Designing a minibinder against a Verrucomicrobiae pilus assembly protein

The binder covered a mostly helical surface on its target, a pilus assembly protein from Verrucomicrobiae. Aromatic and aliphatic side chains lay there alongside glutamines, serines and a few charged residues. Every structure and every shift in binding described here came from computation, not experiment.

Target sequence: MTVTVDINVLLDVFQQRQPHYAASAQVLSLVASGKLTPVCPAHGLTTLYYLVRKHAAKADAEVAMDRVLAYFRVGNLDAAGWQRARLLAMDDFEDAAVATVAATSGSVFVITRNLADYFQSPVPGITPAEFLSQHASVL

Starting minibinder, 68 residues: QRSIEDSYSPRALLTIAIWMNTDEEVRAAFARNGLPYDGTVETAENLSPEEMKRVFRSAKELKRRRNQ

Predicted complex (target, then binder):
């Protein structure tokens, strides 16, 4: 199963963000077990590094980056991909870019905490908790 | 902030340690506690809560020392 993971799910774990931490950690447990084919949007990697670095040491941000790159496929957008993202009927442009990465990668879901932002998405959004409820027992 | 090692299962704790540490740090945390590690999160299935808490604390210390 190919899934695109919103970088906020990664940040939930790296920064111990409540109340989402437990469910997001269980998704990352499935990733670490090889149960998923996870995709990270390329544009999310620089944001991930910045936000980890903002509240922790440089070495912590470097480790977080190395772990993500070890487990995740990186989903890129070319200029046409960015133009497609701009044309989506989604309220948030960054989420539109994530949805376009998901579509391009063949992801069946975008795993995200912001489910409402994906109502118009070409790839359905699903929260970490709902994903686990529907899929964890069969993976 | 409440203690993570008291709130989460052995599998959740090992997952956090894997994502927050280098492979070398995780292996060292297990070795320092005299516990076997097969390189996978499934190792936690064979650990008591107390054993995994010890490993988790060692992994946190190794991360903290990395930043010294």
């Amino acid at each position: 199963m190919t899934v695109t993971v919103d970088i906020n799910v990664l940040l939930d774990v790296f920064q111990q963000r409540q109340p989402h931490y437990a469910a997001s950690a269980q998704v990352l447990s499935l990733v670490a077990s090889g149960k998923l084919t996870p995709v990270c949007p390329a544009h999310g990697l620089t944001t991930l590094y910045y936000l980890v670095r903002k509240h922790a040491a440089k070495a912590d941000a470097e480790v977080a980056m190395d772990r993500v790159l070890a487990y995740f496929r990186v989903g890129n957008l070319d200029a046409a991909g960015w133009q497609r993202a701009r044309l989506l009927a989604m309220d948030d442009f960054e989420d539109a870019a994530v949805a376009t990465v998901a579509a391009t990668s063949g992801s069946v879901f975008v795993i995200t905490r912001n489910l409402a932002d994906y109502f118009q998405s070409p790839v359905p959004g699903i929260t970490p908790a709902e994903f686990l409820s529907q899929h964890a027992s069969v993976l | 902030q409440r203690s993570i090692e008291d709130s989460y299962s052995p599998r959740a704790l090992l997952t956090i340690a894997i994502w927050m540490n280098t492979d070398e740090e995780v292996r060292a945390a297990f070795a320092r506690n005299g516990l076997p590690y097969d390189g996978t999160v499934e190792t936690a299935e064979n650990l008591s809560p107390e054993e995994m808490k010890r490993v988790f604390r060692s992994a946190k210390e190794l991360k903290r020392r990395r930043n010294q």

Each candidate was made from the current lead, initially the starting design, and compared with it. Changes were carried forward only when a candidate took the lead.

The first candidate combined p.Ile16Tyr, p.Trp19Tyr and p.Val41Asn, for a large predicted loss. In binder helix 2, position 16 moved from target Tyr21 to Val13 and Gln16. Tyr19 kept tryptophan's hydrogen bond to the target's Leu28 backbone and reached Ala32, but gave up Val31, Arg67, Val68 and Phe72. In helix 4, position 41 traded target Ser33 for Ala32. Thinner hydrophobic packing may have contributed, though no change was isolated.

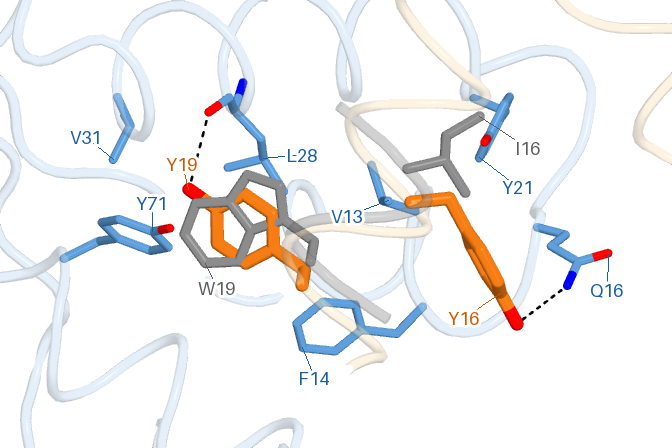
Changes p.Trp19Tyr and p.Ile16Tyr, with old side chains gray, new ones orange, and target residues including Phe14, Tyr21 and Leu28 blue. Each close-up shows one of several predicted models, with close polar atoms joined by dashes; the text follows the consensus of the predictions, so the two can differ.

Together, p.Ile18Met, p.Met20Phe and p.Glu42Lys were predicted to be severely damaging. Binder Ile18 had hydrogen-bonded through its backbone to target Arg67, Met20 had rested on target Phe14, and Glu42 had bonded to target Ser33. The candidate could not be placed reliably, so its contacts were unknown.

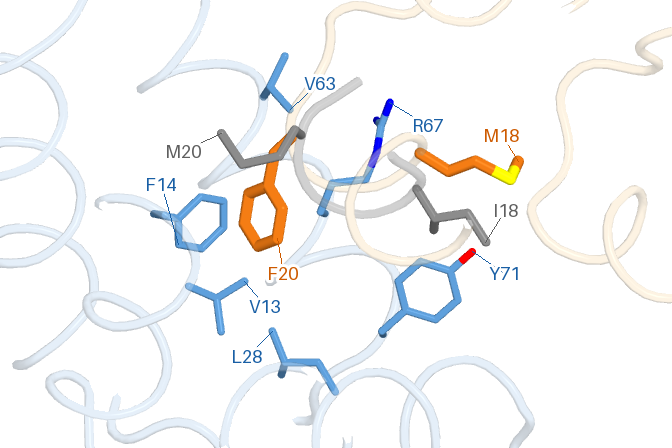
Changes p.Met20Phe and p.Ile18Met, with target Phe14, Arg67 and Tyr71.

On its own, p.Trp19Gln was predicted to diminish binding greatly. The tryptophan had lain against target Phe14, Leu28, Val31, Arg67, Val68, Tyr71 and Phe72. No dependable bound arrangement emerged with glutamine, suggesting that this largely hydrophobic pocket needed more than a flexible, polar side chain.

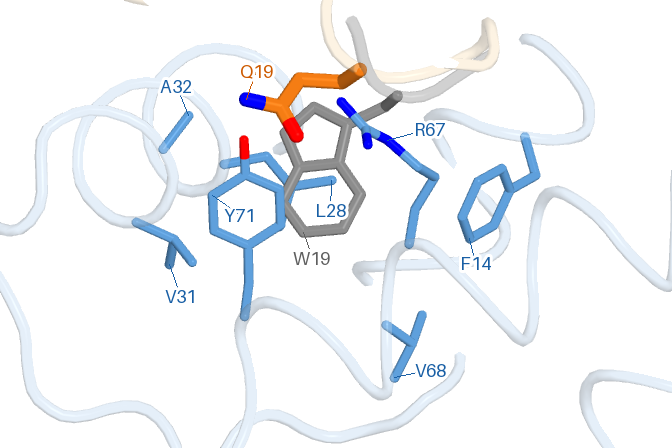
Change p.Trp19Gln, laid onto the earlier pose among target Phe14, Leu28 and Tyr71.

For p.Thr15Ile, p.Ile18Gln and p.Asn67His, the predicted effect was strongly negative. Binder Thr15 had touched target Leu28 and hydrogen-bonded to Ser29, while Asn67 in helix 5 had bonded to target Asp60. With the new complex uncertain, the fate of these contacts and of the backbone bond from binder position 18 could not be traced.

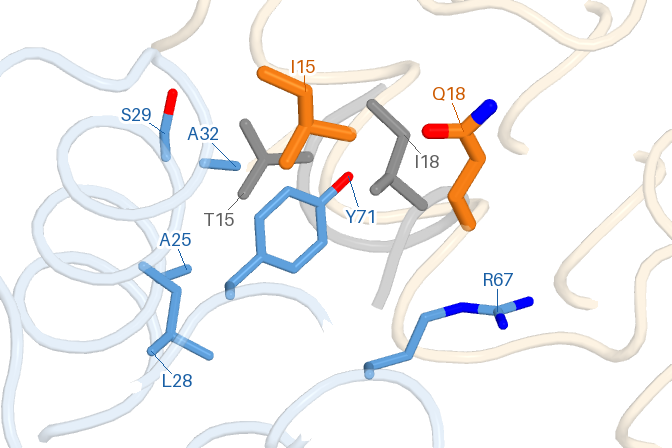
Changes p.Thr15Ile and p.Ile18Gln, with target Leu28, Ser29 and Arg67.

The candidate carrying p.Ile18Leu, p.Asn21Ala and p.Val41Ser was a far poorer predicted binder. The backbones of binder Ile18 and loop residue Asn21 had both engaged target Arg67, and Val41 had met target Ser33. Side chains can influence how a backbone sits, but there was no trustworthy complex in which to check that here.

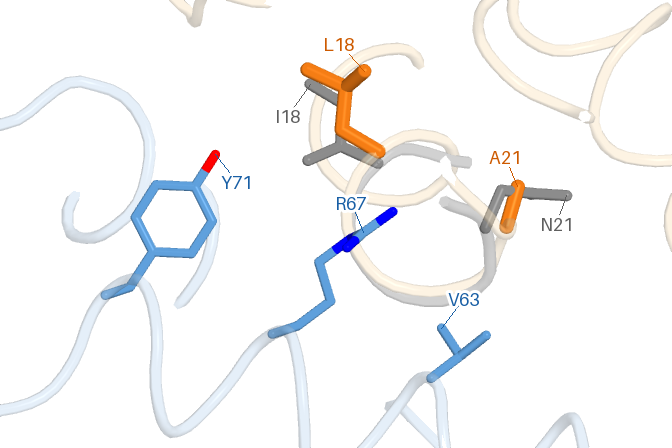
Changes p.Asn21Ala and p.Ile18Leu, with target Val63, Arg67 and Tyr71.

Within helix 2, p.Arg11Leu, p.Trp19Phe and p.Met20Arg were jointly predicted to boost binding, and this candidate became the current lead. Leu11 exchanged arginine's hydrogen bonds to target Ser29 and Ser33 for packing against Ser29. Phe19, which cannot donate tryptophan's side-chain hydrogen bond, retained target Phe14, Leu28, Arg67 and Tyr71 and added Ala32. Arg20 extended beyond methionine's contact with target Phe14 to Val13 and Gln16. A smaller nonpolar ring apparently sufficed for the pocket, although the gain belonged to the set as a whole.

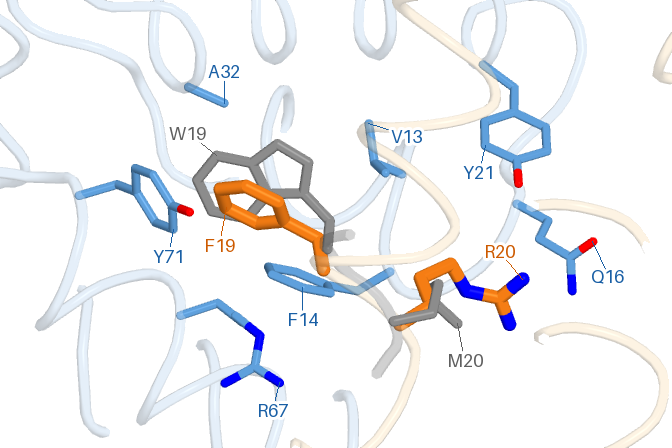
Changes p.Trp19Phe and p.Met20Arg, with target Phe14, Gln16 and Tyr71.

The combination of p.Ile4Leu, p.Tyr8Leu and p.Lys63Arg was predicted to be tolerated, without displacing the current lead. Position 4, in helix 1, shifted from target Tyr21 to Gln18. Leu8, in the following loop, still covered target Tyr21 and Ala22 but lacked tyrosine's hydrogen bond, and Arg63 lost lysine's salt bridge to target Asp60. New contacts elsewhere, including binder Phe19 with target Phe72, may have compensated.

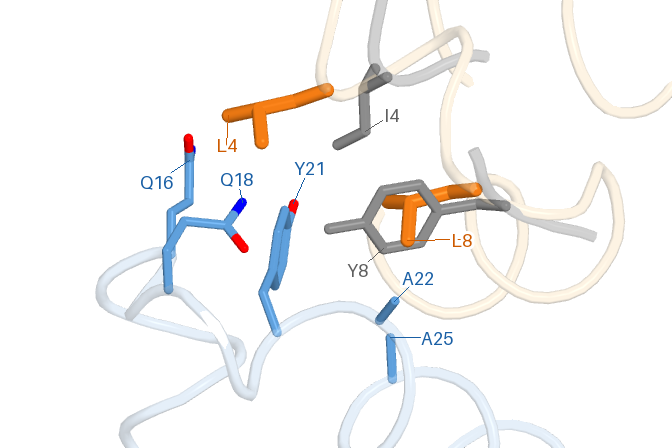
Changes p.Tyr8Leu and p.Ile4Leu, with target Gln18, Tyr21 and Ala22.

Introducing p.Ile18Ala, p.Arg20Phe and p.Glu42Asp brought a steep predicted loss. The original residues had contacted target Arg67, the Val13, Phe14 and Gln16 patch, and Ser33, respectively. The model gave no credible placement for the candidate, leaving the cause open.

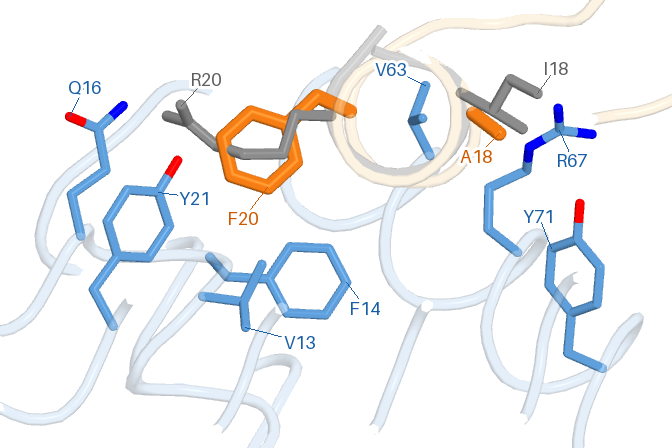
Changes p.Arg20Phe and p.Ile18Ala, with target Phe14, Gln16 and Arg67.

Next, p.Phe19Val, p.Glu42Ala and p.Glu45Asn were predicted to be highly damaging. Val19 still reached target Phe14, Leu28 and Arg67, but not Ala32 or Tyr71. Both helix 4 positions let go of target Ser33, and the salt bridge from Glu45 to target Lys35 disappeared. An underfilled pocket and a loosened helix 4 were both plausible causes.

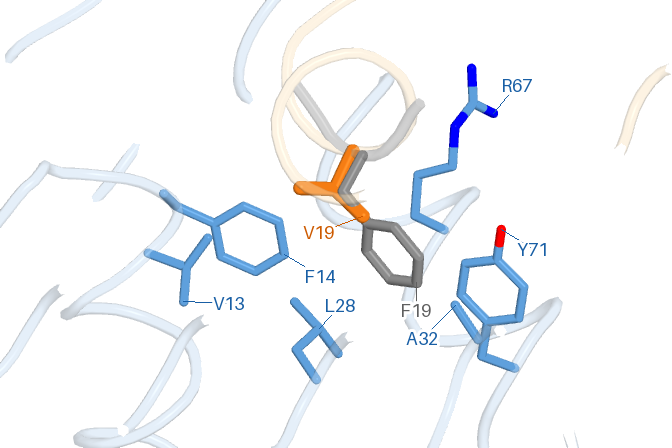
Change p.Phe19Val, with target Phe14, Leu28, Ala32 and Tyr71.

With p.Thr15Leu, p.Asn21Leu and p.Glu45Trp, the design became a much poorer predicted binder. Thr15 had sat against target Leu28 and Ser29, Asn21 had bonded to target Arg67, and Glu45 had paired with target Lys35. Tryptophan cannot form that salt bridge, but the binder's position was too uncertain to assign blame.

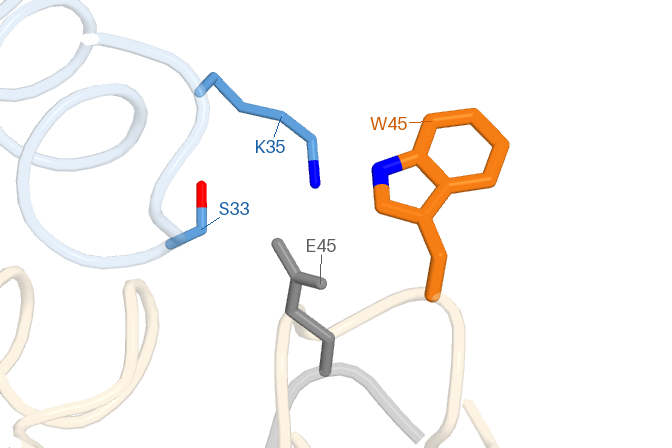
Change p.Glu45Trp, superimposed on the earlier pose beside target Ser33 and Lys35.

The single change p.Ile4Glu had an essentially neutral predicted effect and was not kept. Isoleucine had leaned on target Tyr21, whereas glutamate only grazed that ring and target Gln16. Hydrophobic packing from this binder position therefore seemed dispensable.

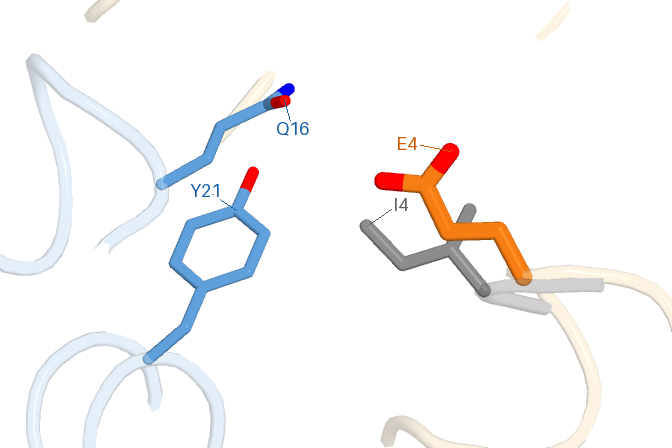
Change p.Ile4Glu, with target Gln16 and Tyr21.

In helix 5, p.Arg66Asn was predicted to diminish binding. Arginine had formed a salt bridge with target Asp60, while the shorter, uncharged asparagine found no lasting partner. Because the change stood alone, it suggested that the charge pair mattered, although packing against target Ala25 and Val13 also slipped.

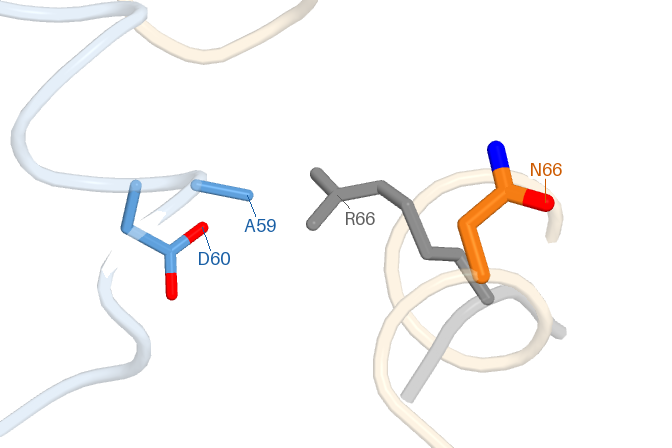
Change p.Arg66Asn, with target Ala59 and Asp60.

Combining p.Thr40Asn, p.Lys63Phe and p.Asn67Pro produced a large predicted loss. Binder loop position 40 lost a faint contact with target Tyr71. Phe63 lay against target Asp60 without lysine's complementary charge, and position 67 went from brushing that aspartate to brushing target Ala59. The missing salt bridge may have been costly, and proline may have disturbed the end of helix 5.

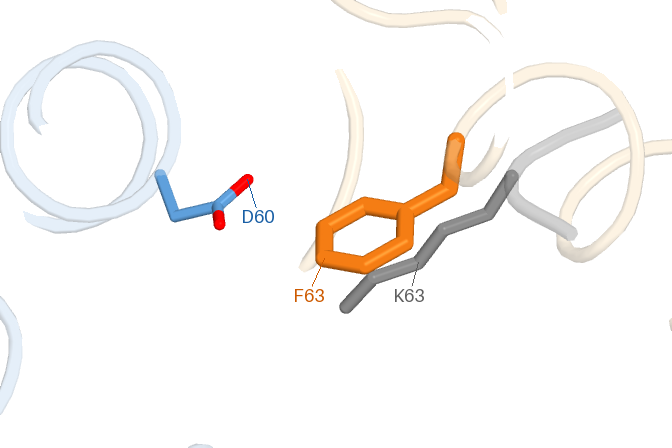
Change p.Lys63Phe, with target Asp60.

The set p.Ile4Glu, p.Asn33His and p.Glu42Asn was predicted to be advantageous and gave the new current lead. Glu4 hydrogen-bonded to target Tyr21, where isoleucine had packed. Binder position 33, in helix 3, had no persistent target contact before or after, and Asn42 largely withdrew from target Ser33. Since p.Ile4Glu alone had been neutral, the other changes probably contributed, but the contacts did not explain how.

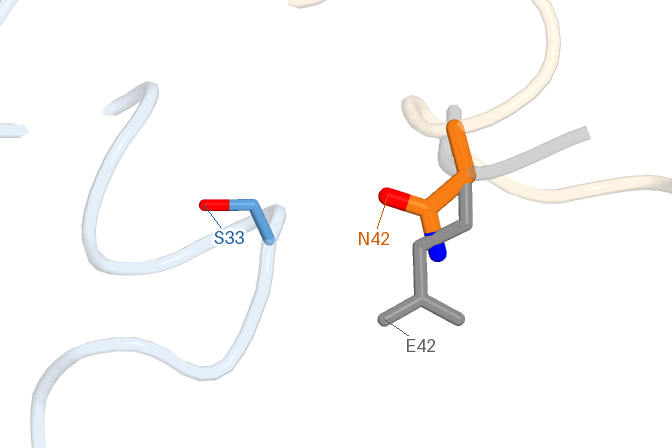
Change p.Glu42Asn beside target Ser33, with the old binder laid onto the new pose.

For p.Arg20Leu, p.Asn21Gly and p.Val41Ile, the predicted effect was sharply negative. Leu20 touched target Val13 and Phe14 as well as Gln16, arginine's partner in the current lead. Gly21 preserved the backbone bond to target Arg67, and Ile41 stayed against target Ala32 and Ser33. These contacts did not account for the loss, though glycine might have loosened the loop.

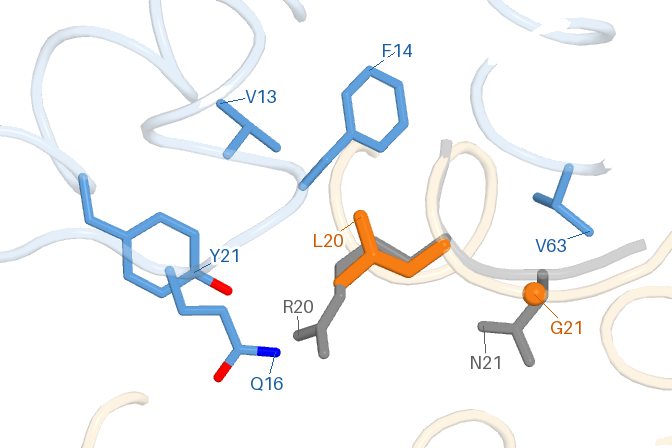
Changes p.Arg20Leu and p.Asn21Gly, with target Val13, Phe14 and Gln16.

In helix 2, p.Ala12Leu alone gave a predicted gain and was carried forward. Alanine had made no consistent contact in the current lead, whereas leucine reached target Ala25 and Gln26, probably filling spare room against that helix. Hydrogen bonds also appeared from binder Glu4 to target Gln18, and from binder Glu5 to target Gln16 and Tyr21.

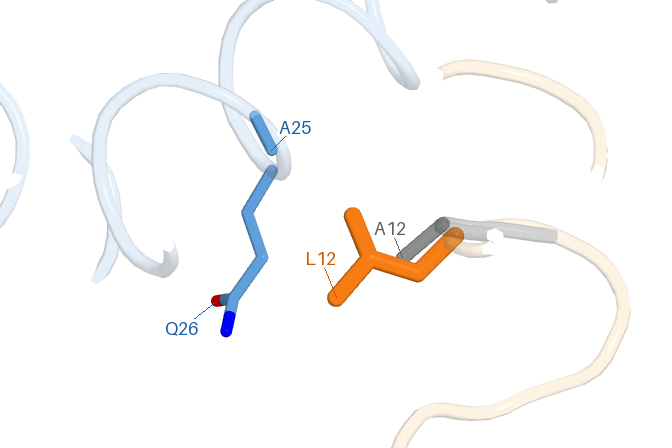
Change p.Ala12Leu, with target Ala25 and Gln26.

Together, p.Ile18Val, p.Thr22Val and p.Arg66Met were predicted to be very damaging. Val18 kept isoleucine's contacts with target Arg67 and Tyr71, and binder loop position 22 lost only a marginal touch on target Val63. Met66 gave up arginine's salt bridge to target Asp60 and its packing against Ala59 and Val63, making a backbone hydrogen bond to target Gln16 instead. This agreed with the earlier loss at position 66, without isolating its share.

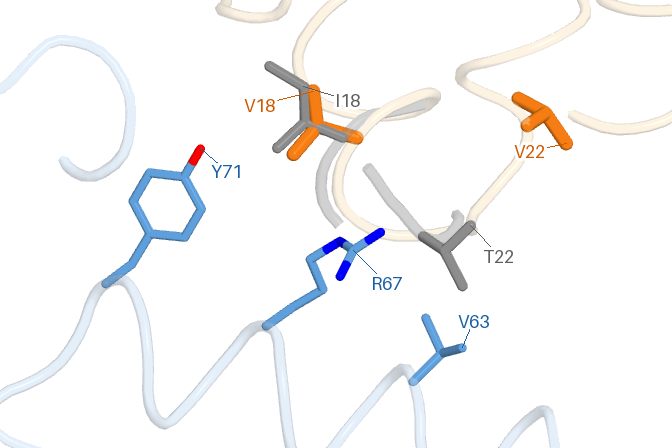
Changes p.Ile18Val and p.Thr22Val, with target Val63, Arg67 and Tyr71.

By itself, p.Asn67Val was predicted to be tolerated, and the current lead stayed. Asparagine had touched target Ala57 and hydrogen-bonded to Asp60, which valine merely skimmed. That bond near the binder's end appeared to add little.

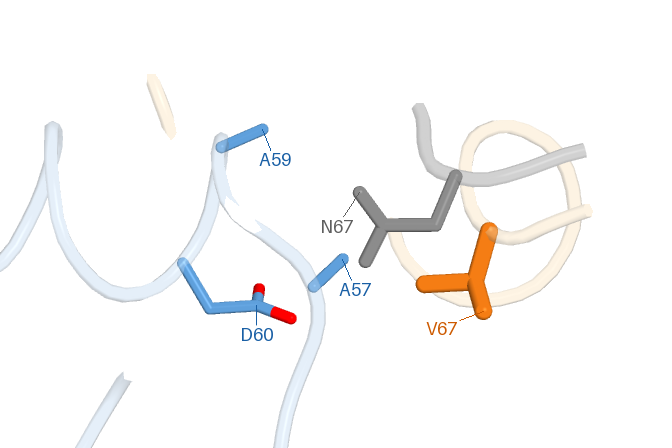
Change p.Asn67Val, with target Ala57, Ala59 and Asp60.

The candidate with p.Gln1Arg, p.Glu5Asn and p.Phe19Asp was a far poorer predicted binder. Gln1 had hydrogen-bonded to target Gln18, Glu5 had done so to target Gln16 and Tyr21, and Phe19 had occupied the hydrophobic pocket. No convincing complex was obtained. Burying a carboxylate is usually costly, which made Asp19 a likely but unproven cause.

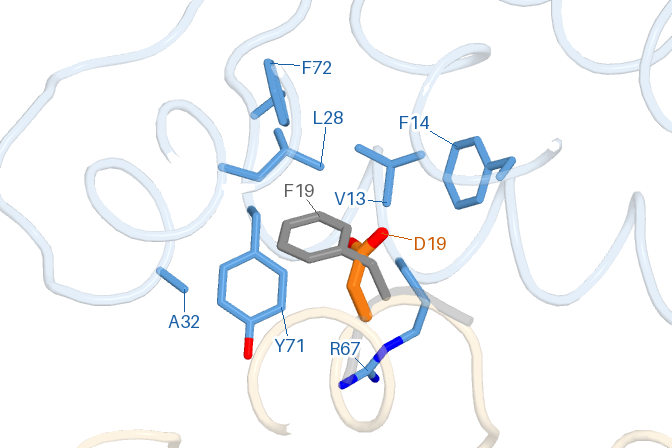
Change p.Phe19Asp, overlaid on the earlier pose among target Phe14, Leu28, Tyr71 and Phe72.

The best design overall carried p.Ile4Glu, p.Arg11Leu, p.Ala12Leu, p.Trp19Phe, p.Met20Arg, p.Asn33His and p.Glu42Asn. It was a far better predicted binder than the start, with a confidently modelled interface.

Final sequence: QRSEEDSYSPLLLLTIAIFRNTDEEVRAAFARHGLPYDGTVNTAENLSPEEMKRVFRSAKELKRRRNQ

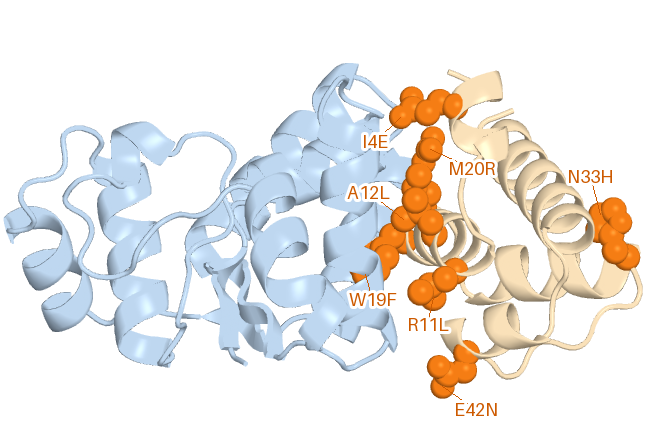
The final complex, with the target pale blue, the binder pale orange, and side chains that differ from the start as orange spheres.

The predictions favored an interface built around binder helix 2. Position 19 suited a large hydrophobic ring, phenylalanine or tryptophan, against target Phe14, Leu28 and Tyr71. Leucine was favored over alanine at position 12, facing target Ala25 and Gln26, while Leu11 and Arg20 were supported only as part of a set. In helix 5, the predictions favored a long, positive side chain, Arg66, opposite target Asp60, which binder Lys63 also engaged. Near the binder's beginning, polar side chains met target Gln16, Gln18 and Tyr21. Binder positions 4 and 67 accepted both polar and nonpolar residues.

The predictions argued against small or polar residues at binder position 19 and against removing the charge at position 66. They also favored keeping binder Thr15, Ile18, Asn21 and Val41. Every candidate that replaced one showed a large predicted loss, although none of those replacements was tried alone.